# Fitting a minibinder to a Flavobacteriaceae HIT family protein

The binder covers a surface of this HIT family protein made of an exposed strand, two helices and the C-terminal tail. The patch mixes hydrophobic side chains with charged groups and backbone available for hydrogen bonding.

Target sequence: MDCILCKIKEQTVPYSGVIAKTKYWTIMVSREQHTLGTLIVFHNTHTVRFSSISKQALLEFQHIQVTFEKALSSLFNPDLFNYLQCGNQVEHLHFHLIPRYKSSRNYHNQEFVDINYGNSVKETHKITSDAFITLLKHSIQCEIHPF

Starting minibinder, 94 residues: SEEEDRAFLAYVDRVLAEAKASGTDAVLAYNFLTGEITIVRAGDGSAPPRRFRLGPSPPDDDDDEDSSIELYLQFAPDEAEFAAAAIRRALARR

Predicted structure:
């Protein structure tokens, strides 16, 4: 199977943006930062449909929402979160967790504006640098302590 | 307790040093239900992880392991100093 998410999960293709894992999910910084703090949450085994996951995977997903929304709120104070699951290009089950902002944010000397706030997110095809991905990963990891 | 925190941090420092020296990732595991925390080198399944509790022990009739939910934070070998600092900051904030 030639799936990029499977390869990232198996670490045959390394990705510096992987933040954390659970038994059923992997959470990583998205290379396409549609808004500041956009994450991908993908199912660890190659599953296509959200309706096919186990009850335990669904319970973990809710825990992930609580954990990462709290971390992103502490960092960036977004106004709300979108969860987007499509699968048009990559069928392996994944969600974009997209923080939404009424006004701009500054992060490491760069301004971020959610230009479509109030509507569906404006997707970007701009690839975020490895250095910036690592900064985001580390910032988020500092907010996901169980303490 | 401060003694438990100190023991945990000494263990964390040792695992991170071993992971860096061997070029392997380190993984911090946290169980949301039991409060247990540990750190291991990635792929080190041959030795049981050392676990620490940061709160009271759970009741003894809590032997149902399939209720546990764990989060695994991943640190590359060149992230060892970052990981050590982040864990210390997290302990200080609680």
């Amino acid at each position: 199977m030639d799936c990029i998410l499977c390869k990232i999960k198996e670490q045959t293709v390394p990705y510096s943006g992987v933040i954390a894992k659970t038994k059923y999910w992997t959470i990583m910084v998205s290379r396409e930062q549609h808004t500041l703090g956009t994450l991908i949450v993908f199912h660890n085994t190659h599953t296509v449909r959200f309706s096919s996951i186990s009850k335990q995977a669904l319970l973990e997903f809710q825990h992930i929402q609580v954990t990462f929304e709290k971390a992103l709120s502490s960092l960036f104070n977004p106004d709300l979160f979108n969860y987007l699951q499509c699968g048009n290009q990559v069928e392996h089950l994944h969600f974009h967790l997209i923080p939404r902002y009424k006004s701009s944010r500054n992060y490491h000397n760069q301004e971020f504006v959610d230009i479509n706030y109030g509507n569906s997110v404006k997707e970007t095809h701009k690839i975020t640098s490895d250095a910036f991905i690592t900064l985001l990963k580390h910032s988020i990891q500092c907010e996901i302590h169980p303490f | 307790s401060e003694e438990e925190d100190r023991a945990f941090l000494a263990y964390v420092d040792r695992v991170l040093a071993e992971a860096k020296a061997s070029g392997t990732d380190a993984v911090l595991a946290y169980n949301f239900l039991t409060g247990e925390i540990t750190i291991v080198r990635a792929g080190d399944g041959s030795a049981p992880p050392r676990r620490f509790r940061l709160g009271p022990s759970p009741p003894d009739d809590d032997d149902d392991e399939d209720s546990s939910i764990e989060l695994y934070l991943q640190f590359a070998p060149d992230e060892a100093e970052f990981a050590a600092a982040a864990i210390r900051r997290a302990l200080a904030r609680r």

All structures and binding changes here are computational predictions, and none is confirmed by measurement. Each design is built on the template, meaning the best design so far, and is compared with it.

## Design 1

Q: Binder Y30, in the first strand, rests on target P146, and binder F82, in the second helix, lies against target H138 and C142. If we swap in Y30F+F82Y, is the binder predicted to hold on any differently?

A: Not really; predicted binding is about the same, and the template stays. Binder F30 adds contact with target I144, while binder Y82 keeps its packing and hydrogen-bonds to target Q141 and the H138 backbone. Extra contacts need not bring a net gain.

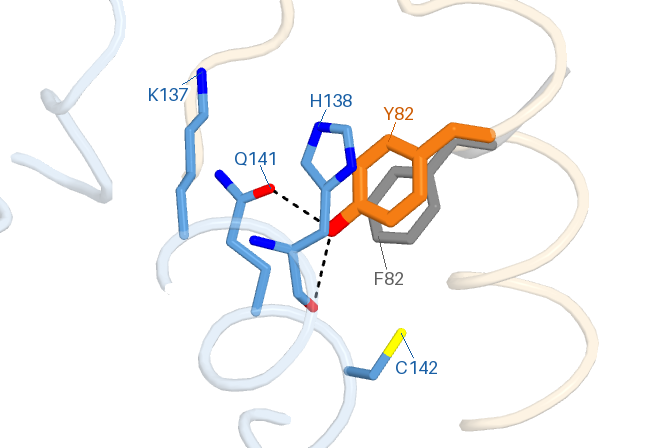
Binder edit F82Y, with the old side chain in gray, the new in orange, and target K137, H138, Q141 and C142 in blue. Dashes in these pictures mark polar contacts in a single prediction; a bond that most other predictions lack is treated as absent in the text.

## Design 2

Q: Binder loop residue I69 touches target L59, E60 and H63. Binder L71, in the third strand, touches target A20 and I144, and binder F82 meets target H138 and C142. How does I69V+L71D+F82R rate in the prediction: helps, hurts or neutral?

A: It hurts badly and is dropped. No reliable pose emerges. Putting charges at two hydrophobic contacts probably costs favorable contact with water, though no single edit can be blamed.

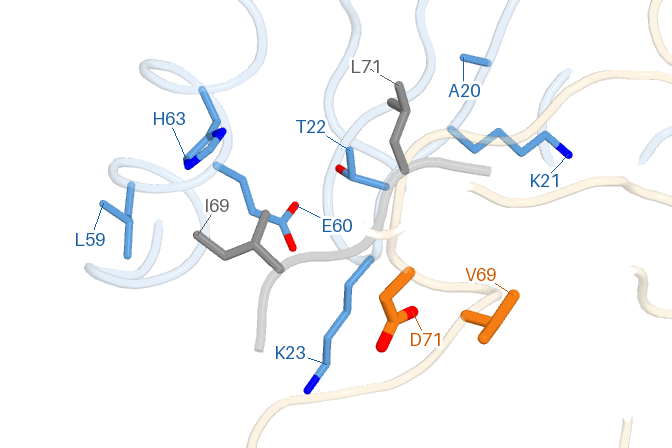
Binder L71D and I69V laid onto the template's pose, near target A20, K21, L59, E60 and H63.

## Design 3

Q: Binder I37, in the second strand, only grazes target P146, while binder L71 sits against target A20 and I144. Does I37V+L71E leave predicted affinity intact?

A: No, predicted affinity drops sharply, and the template stays. The binder's placement becomes uncertain. I37V only trims a peripheral side chain, so the likelier cause is a carboxylate facing nonpolar target residues.

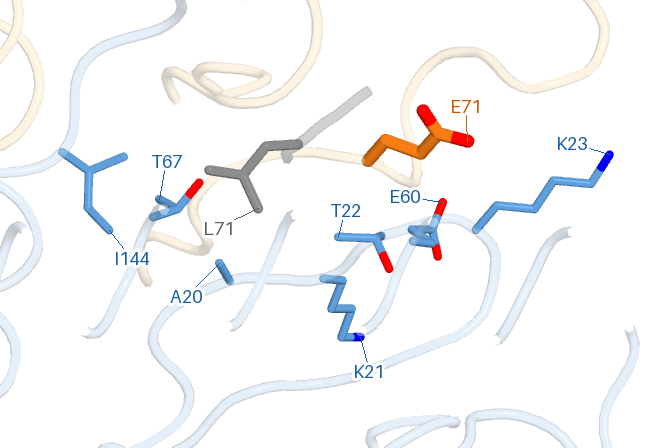
Binder L71E with target A20, K21, T22, T67 and I144.

## Design 4

Q: Binder L71 contacts target A20 and I144. Binder loop residue E79 forms a salt bridge with target K137, and both hydrogen-bonds to and leans on target H138. Should I expect L71N+E79A to boost binding?

A: No, expect a steep decline; the edits are discarded. There is no dependable pose to inspect. Asparagine is uncharged but still polar, and alanine can make neither of glutamate's polar bonds, so either edit could be responsible.

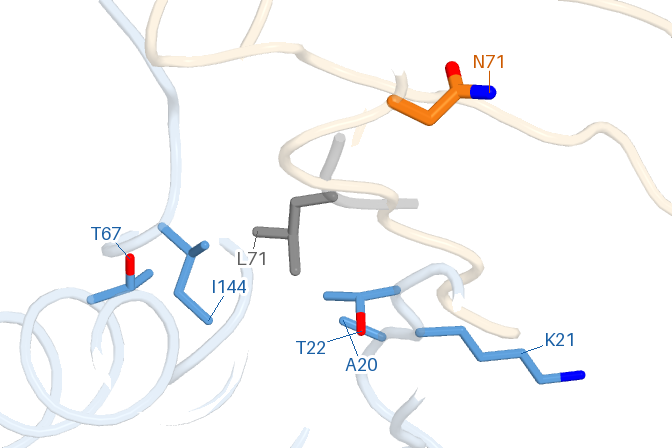
Binder L71N laid onto the template's pose, near target A20, T67 and I144.

## Design 5

Q: Binder loop residue D25 brushes target Q11, and binder E79 engages target K137 and H138. Would D25S+E79M leave predicted binding any different from the template's?

A: Yes, it is predicted to be weaker, so the template stays. The docking is uncertain here too. Methionine offers length without charge, which makes the missing salt bridge a more plausible cause than the change to a faint contact.

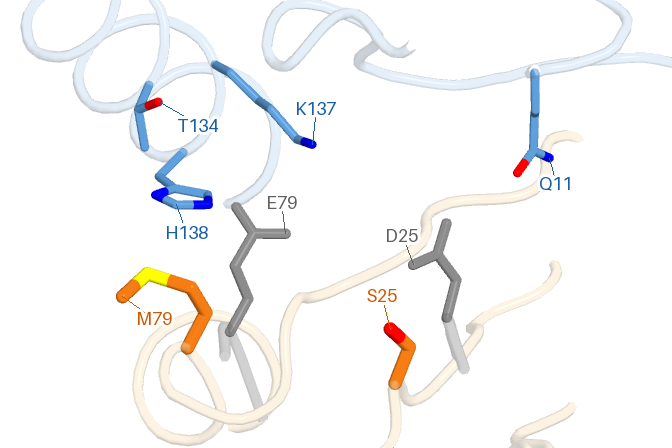
Binder E79M and D25S with target Q11, T134, K137 and H138.

## Design 6

Q: Binder L73, in the third strand, lightly touches target I19, A20 and I144, while binder E79 pairs with target K137 and H138. With L73A+E79V swapped in, does the modelled hold change?

A: Yes, the modelled binder loses much of its hold, and the design is set aside. Its position cannot be trusted. Valine cannot pair with lysine, and alanine may leave a gap beside the target strand.

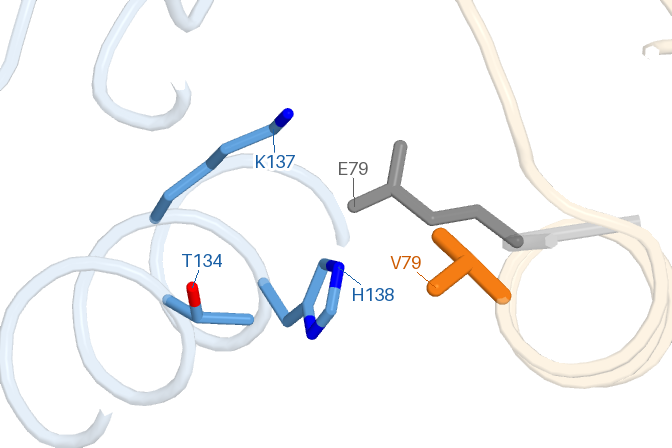
Binder E79V with target T134, K137 and H138.

## Design 7

Q: Binder I37 skims target P146, and binder F75, in the third strand, lies on target Q141. Is I37L+F75R predicted to help, hurt or be neutral?

A: It hurts greatly in the prediction, and the template stays. No convincing pose forms. Arginine replaces a flat ring with a flexible cation near target K137, which may disrupt packing or repel the lysine. I37L could also contribute.

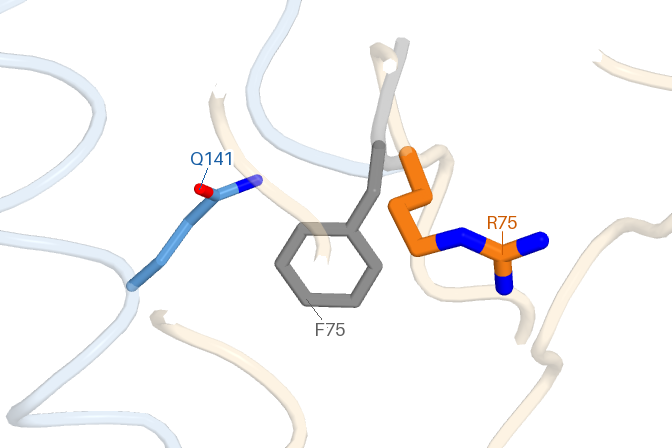
Binder F75R laid onto the template's pose, beside target Q141.

## Design 8

Q: Binder L71 covers target A20 and I144, and binder E79 bonds to target K137 and H138. Does computed affinity survive L71Q+E79T intact?

A: No, computed affinity falls a long way, and neither edit is kept. The pose is again unresolved. Every polar replacement of binder L71 and every uncharged replacement of binder E79 has accompanied a loss. This suggests both residues matter, although neither is changed alone.

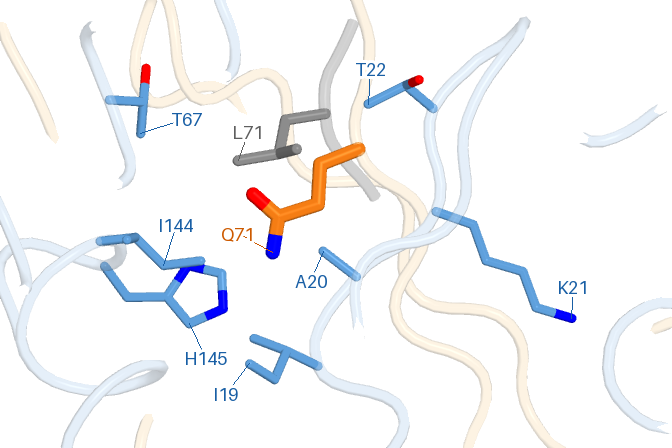
Binder L71Q with target I19, A20, T67, I144 and H145.

## Design 9

Q: Binder loop residue F32 rests against target H63, while binder P58, in another loop, has no lasting target contact. Should I expect a boost from F32Y+P58K?

A: Yes, a boost is predicted, and this becomes the template. Binder Y32 hydrogen-bonds to target T67 in place of the H63 packing. Tyrosine keeps the ring and adds a hydroxyl suited to threonine, a plausible source of the gain. Binder K58 stays off the target, but an indirect effect remains possible.

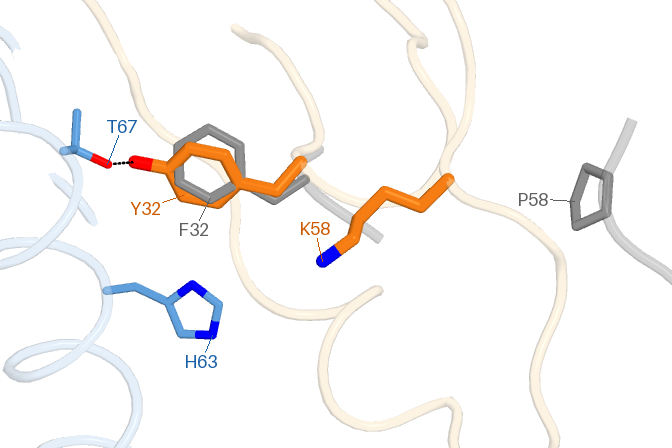
Binder F32Y and P58K with target H63 and T67.

## Design 10

Q: Binder L54 in a loop, L91 in the second helix and R94 at the C-terminus all press on target F147. Would L54K+L91F+R94N be expected to bind any differently from the template?

A: Yes, more weakly in the prediction, so the edits are dropped. None of the new side chains keeps a steady target contact, and binder I37 and A90 also leave target F147. Binder Y32 gains packing on target H63 and binder L71 on target I144, but this apparently cannot offset uncovering the target's terminal ring.

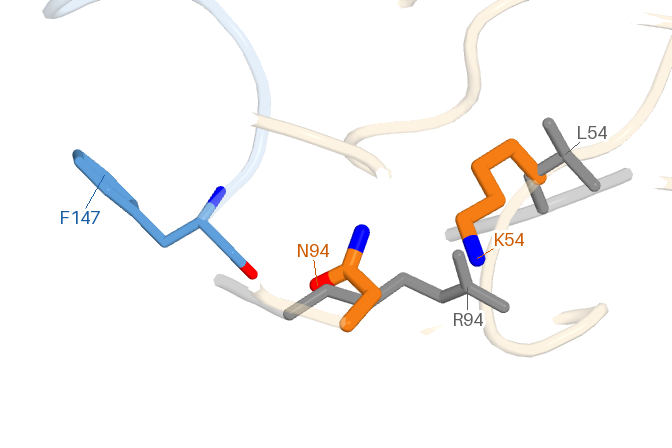
Binder R94N and L54K with target F147.

## Design 11

Q: In the first strand, binder A29 has no stable target contact and binder Y30 touches target P146. Binder F82 meets target H138 and C142. If we swap in A29R+Y30F+F82V, does the predicted hold change?

A: Yes, the binder is predicted to hold on better, and all three edits enter the template. Binder F30 reaches target I144 as well as P146, binder V82 touches only target H138, and binder R29 stays clear. Binder Y32 gains packing on target H63 and P146, while binder A90 and L91 leave target F147.

Phenylalanine suits the nonpolar tail, and a smaller residue at binder position 82 may let the helix settle differently. Y30F brings no net gain in design 1, however, so the credit belongs to the combination.

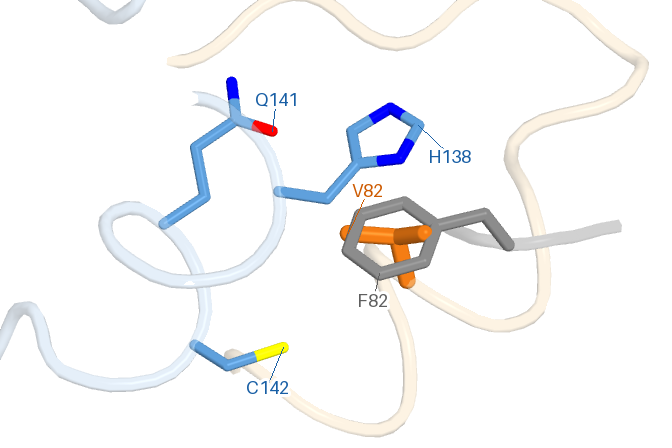
Binder F82V with target H138, Q141 and C142.

## Design 12

Q: Neither binder P48, in a loop, nor binder I87, in the second helix, steadily touches the target. Rate the predicted effect of P48E+I87V: helps, hurts or neutral?

A: It helps in the prediction and becomes the template. Both new residues remain out of contact. Binder Y32 shifts from target H63 to lie against target T67 and H145, hydrogen-bonding to the latter's backbone, while binder L73 and R93 each give up an interaction. The contacts do not clearly explain the gain.

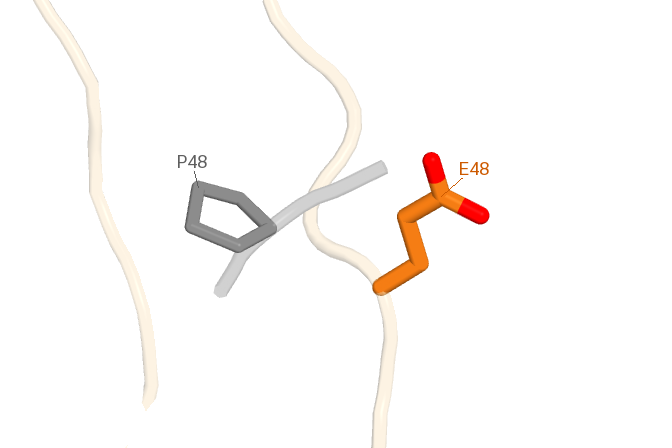
Binder P48E, with no target residue close enough to be drawn.

## Design 13

Q: Binder A10, in the first helix, is away from the target. In the third strand, binder Y72 pairs backbone to backbone with target K21, and binder Q74 now only grazes target Q11 and Q141. Does A10R+Y72D+Q74I leave predicted affinity intact?

A: No, predicted affinity actually increases, and these edits join the template. Binder D72 keeps the backbone pairing, which needs no aromatic ring. Binder I74 packs against target A20 and K21, and its backbone bonds to target I19, K137 and Q141, as Q74's does in the starting design.

Binder R10 makes no steady contact, binder F30 and L54 gain contact with target F147, and binder Y32 returns from target H145 to H63. Isoleucine favors strand geometry and may steady the pairing, though its effect is not isolated.

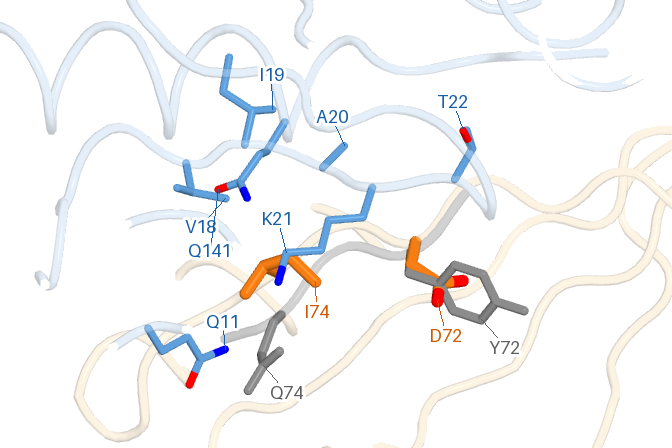
Binder Q74I and Y72D with target V18, I19, A20, K21, T22 and Q141.

## Design 14

Q: Binder D13, in the first helix, has no persistent target contact, and binder L73 now sits against target Q141 and I144. Should I expect D13R+L73V to strengthen binding?

A: No, expect a decline; the template stays. Binder V73 keeps both partners and binder R13 has none, so the contacts leave the loss unexplained. The charge reversal might disturb the binder itself.

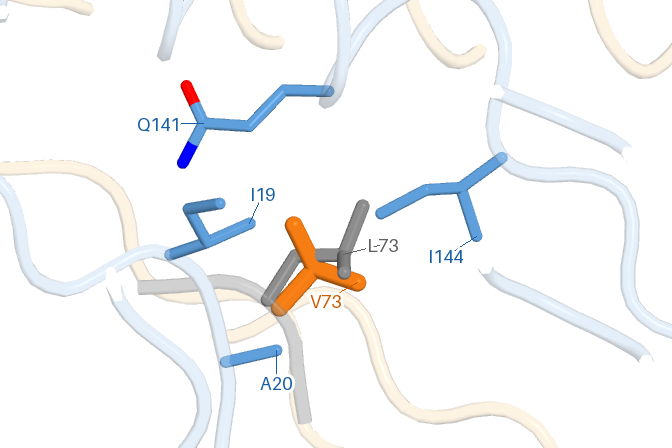
Binder L73V with target I19, A20, Q141 and I144.

## Design 15

Q: Binder V40, in the second strand, lies off the interface, while binder L73 touches target Q141 and I144. Would V40R+L73V bind any differently from the template in the prediction?

A: No, predicted binding is essentially unchanged, and the template stays. Binder V73 again keeps its partners, and binder R40 stays out of contact. Binder R89 trades a hydrogen bond to the target C142 backbone for packing on target E143. Valine seems tolerable at binder position 73, which points to D13R in design 14, unless V40R masks a cost here.

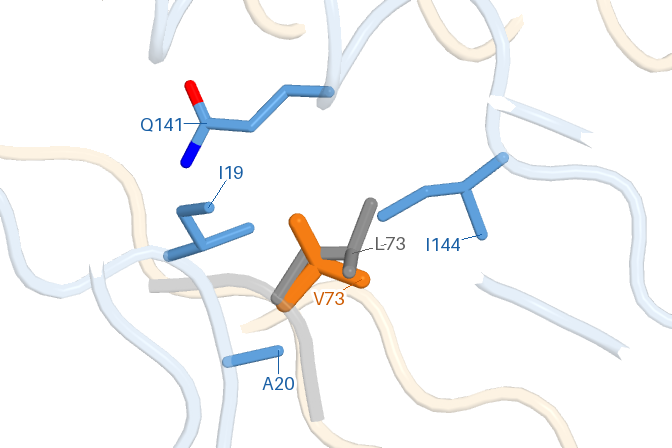
Binder L73V beside target I19, A20, Q141 and I144.

## Design 16

Q: Binder D25 just reaches target Q11, and binder A26, in the first strand, has no regular target contact. If we swap in D25E+A26S, is the hold expected to differ?

A: Not really; the predicted hold is much as before, so the edits are not kept. The longer binder E25 hydrogen-bonds to target Q11, while binder S26 stays clear. A bond at the rim probably just replaces bonds to water.

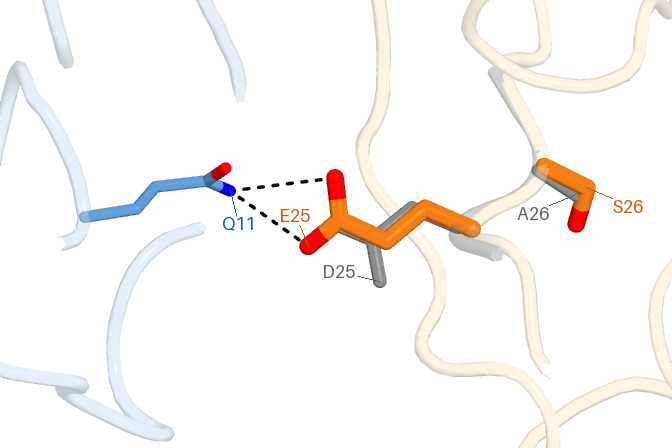
Binder D25E and A26S with target Q11.

## Design 17

Q: Binder I69 touches target L59 and H63, and binder V82 touches target H138. Binder I74 lies on target A20 and K21, with backbone bonds to target I19, K137 and Q141. Does I69T+I74S+V82L help, hurt or leave things neutral in the prediction?

A: It hurts severely, and the template stays. No trustworthy pose remains. Threonine and serine reduce hydrophobic surface, serine favors strands less than isoleucine does, and leucine changes the fit at target H138. These possible costs cannot be separated.

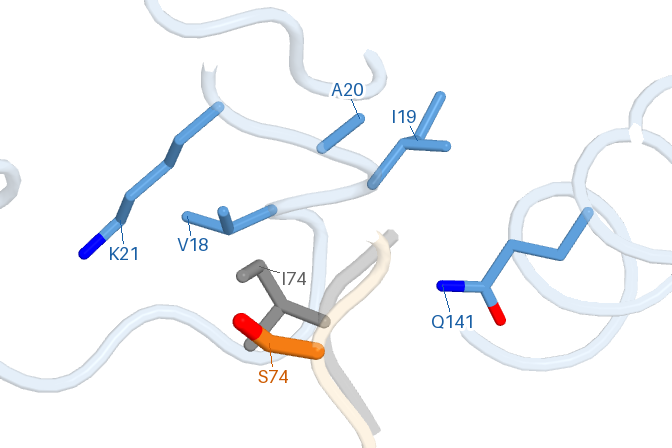
Binder I74S with target V18, I19, A20, K21 and Q141.

## What the target wants from a binder

The best is design 13, carrying A10R+A29R+Y30F+F32Y+P48E+P58K+Y72D+Q74I+F82V+I87V. It is predicted to bind far better than the start, and its interface is modelled with confidence.

Final sequence: SEEEDRAFLRYVDRVLAEAKASGTDAVLRFNYLTGEITIVRAGDGSAEPRRFRLGPSKPDDDDDEDSSIELDLIFAPDEAEVAAAAVRRALARR

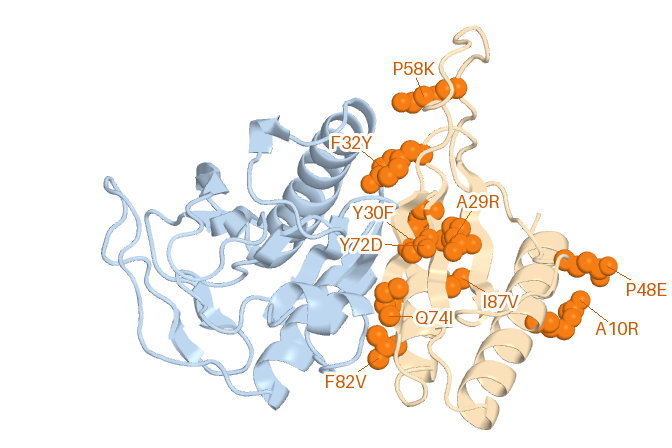
The final complex, with the target in pale blue, the binder in pale orange and side chains that differ from the start as orange spheres.

The predictions favor a binder strand that pairs with target I19 and K21 through the backbone at binder positions 74 and 72. Around that pairing, they favor hydrophobic binder side chains: I69 against target L59 and H63, L71 against target A20 and F68, leucine or valine at 73 against target Q141 and I144, I74 over target A20 and K21, and F75 on target Q141.

At the target's tail, they favor nonpolar cover for I144, P146 and F147, supplied by binder F30 and L54. Binder Y32 combines an aromatic ring with a hydroxyl for target T67. Along the target's last helix, the favored arrangement has acidic binder E79 facing target K137 and H138, compact binder V82 and A86 against target H138 and C142, and basic binder R89 and R93 forming salt bridges with target E143.

The predictions argue against polar residues at binder position 71, removing the charge at 79, and stripping the packing around target F147. More tentatively, they disfavor arginine at binder positions 13 and 75 and small polar residues at 69 and 74. Added hydrogen bonds at the rim offer little predicted benefit. Because every design combines edits, these preferences are inferences, firmest where several designs agree.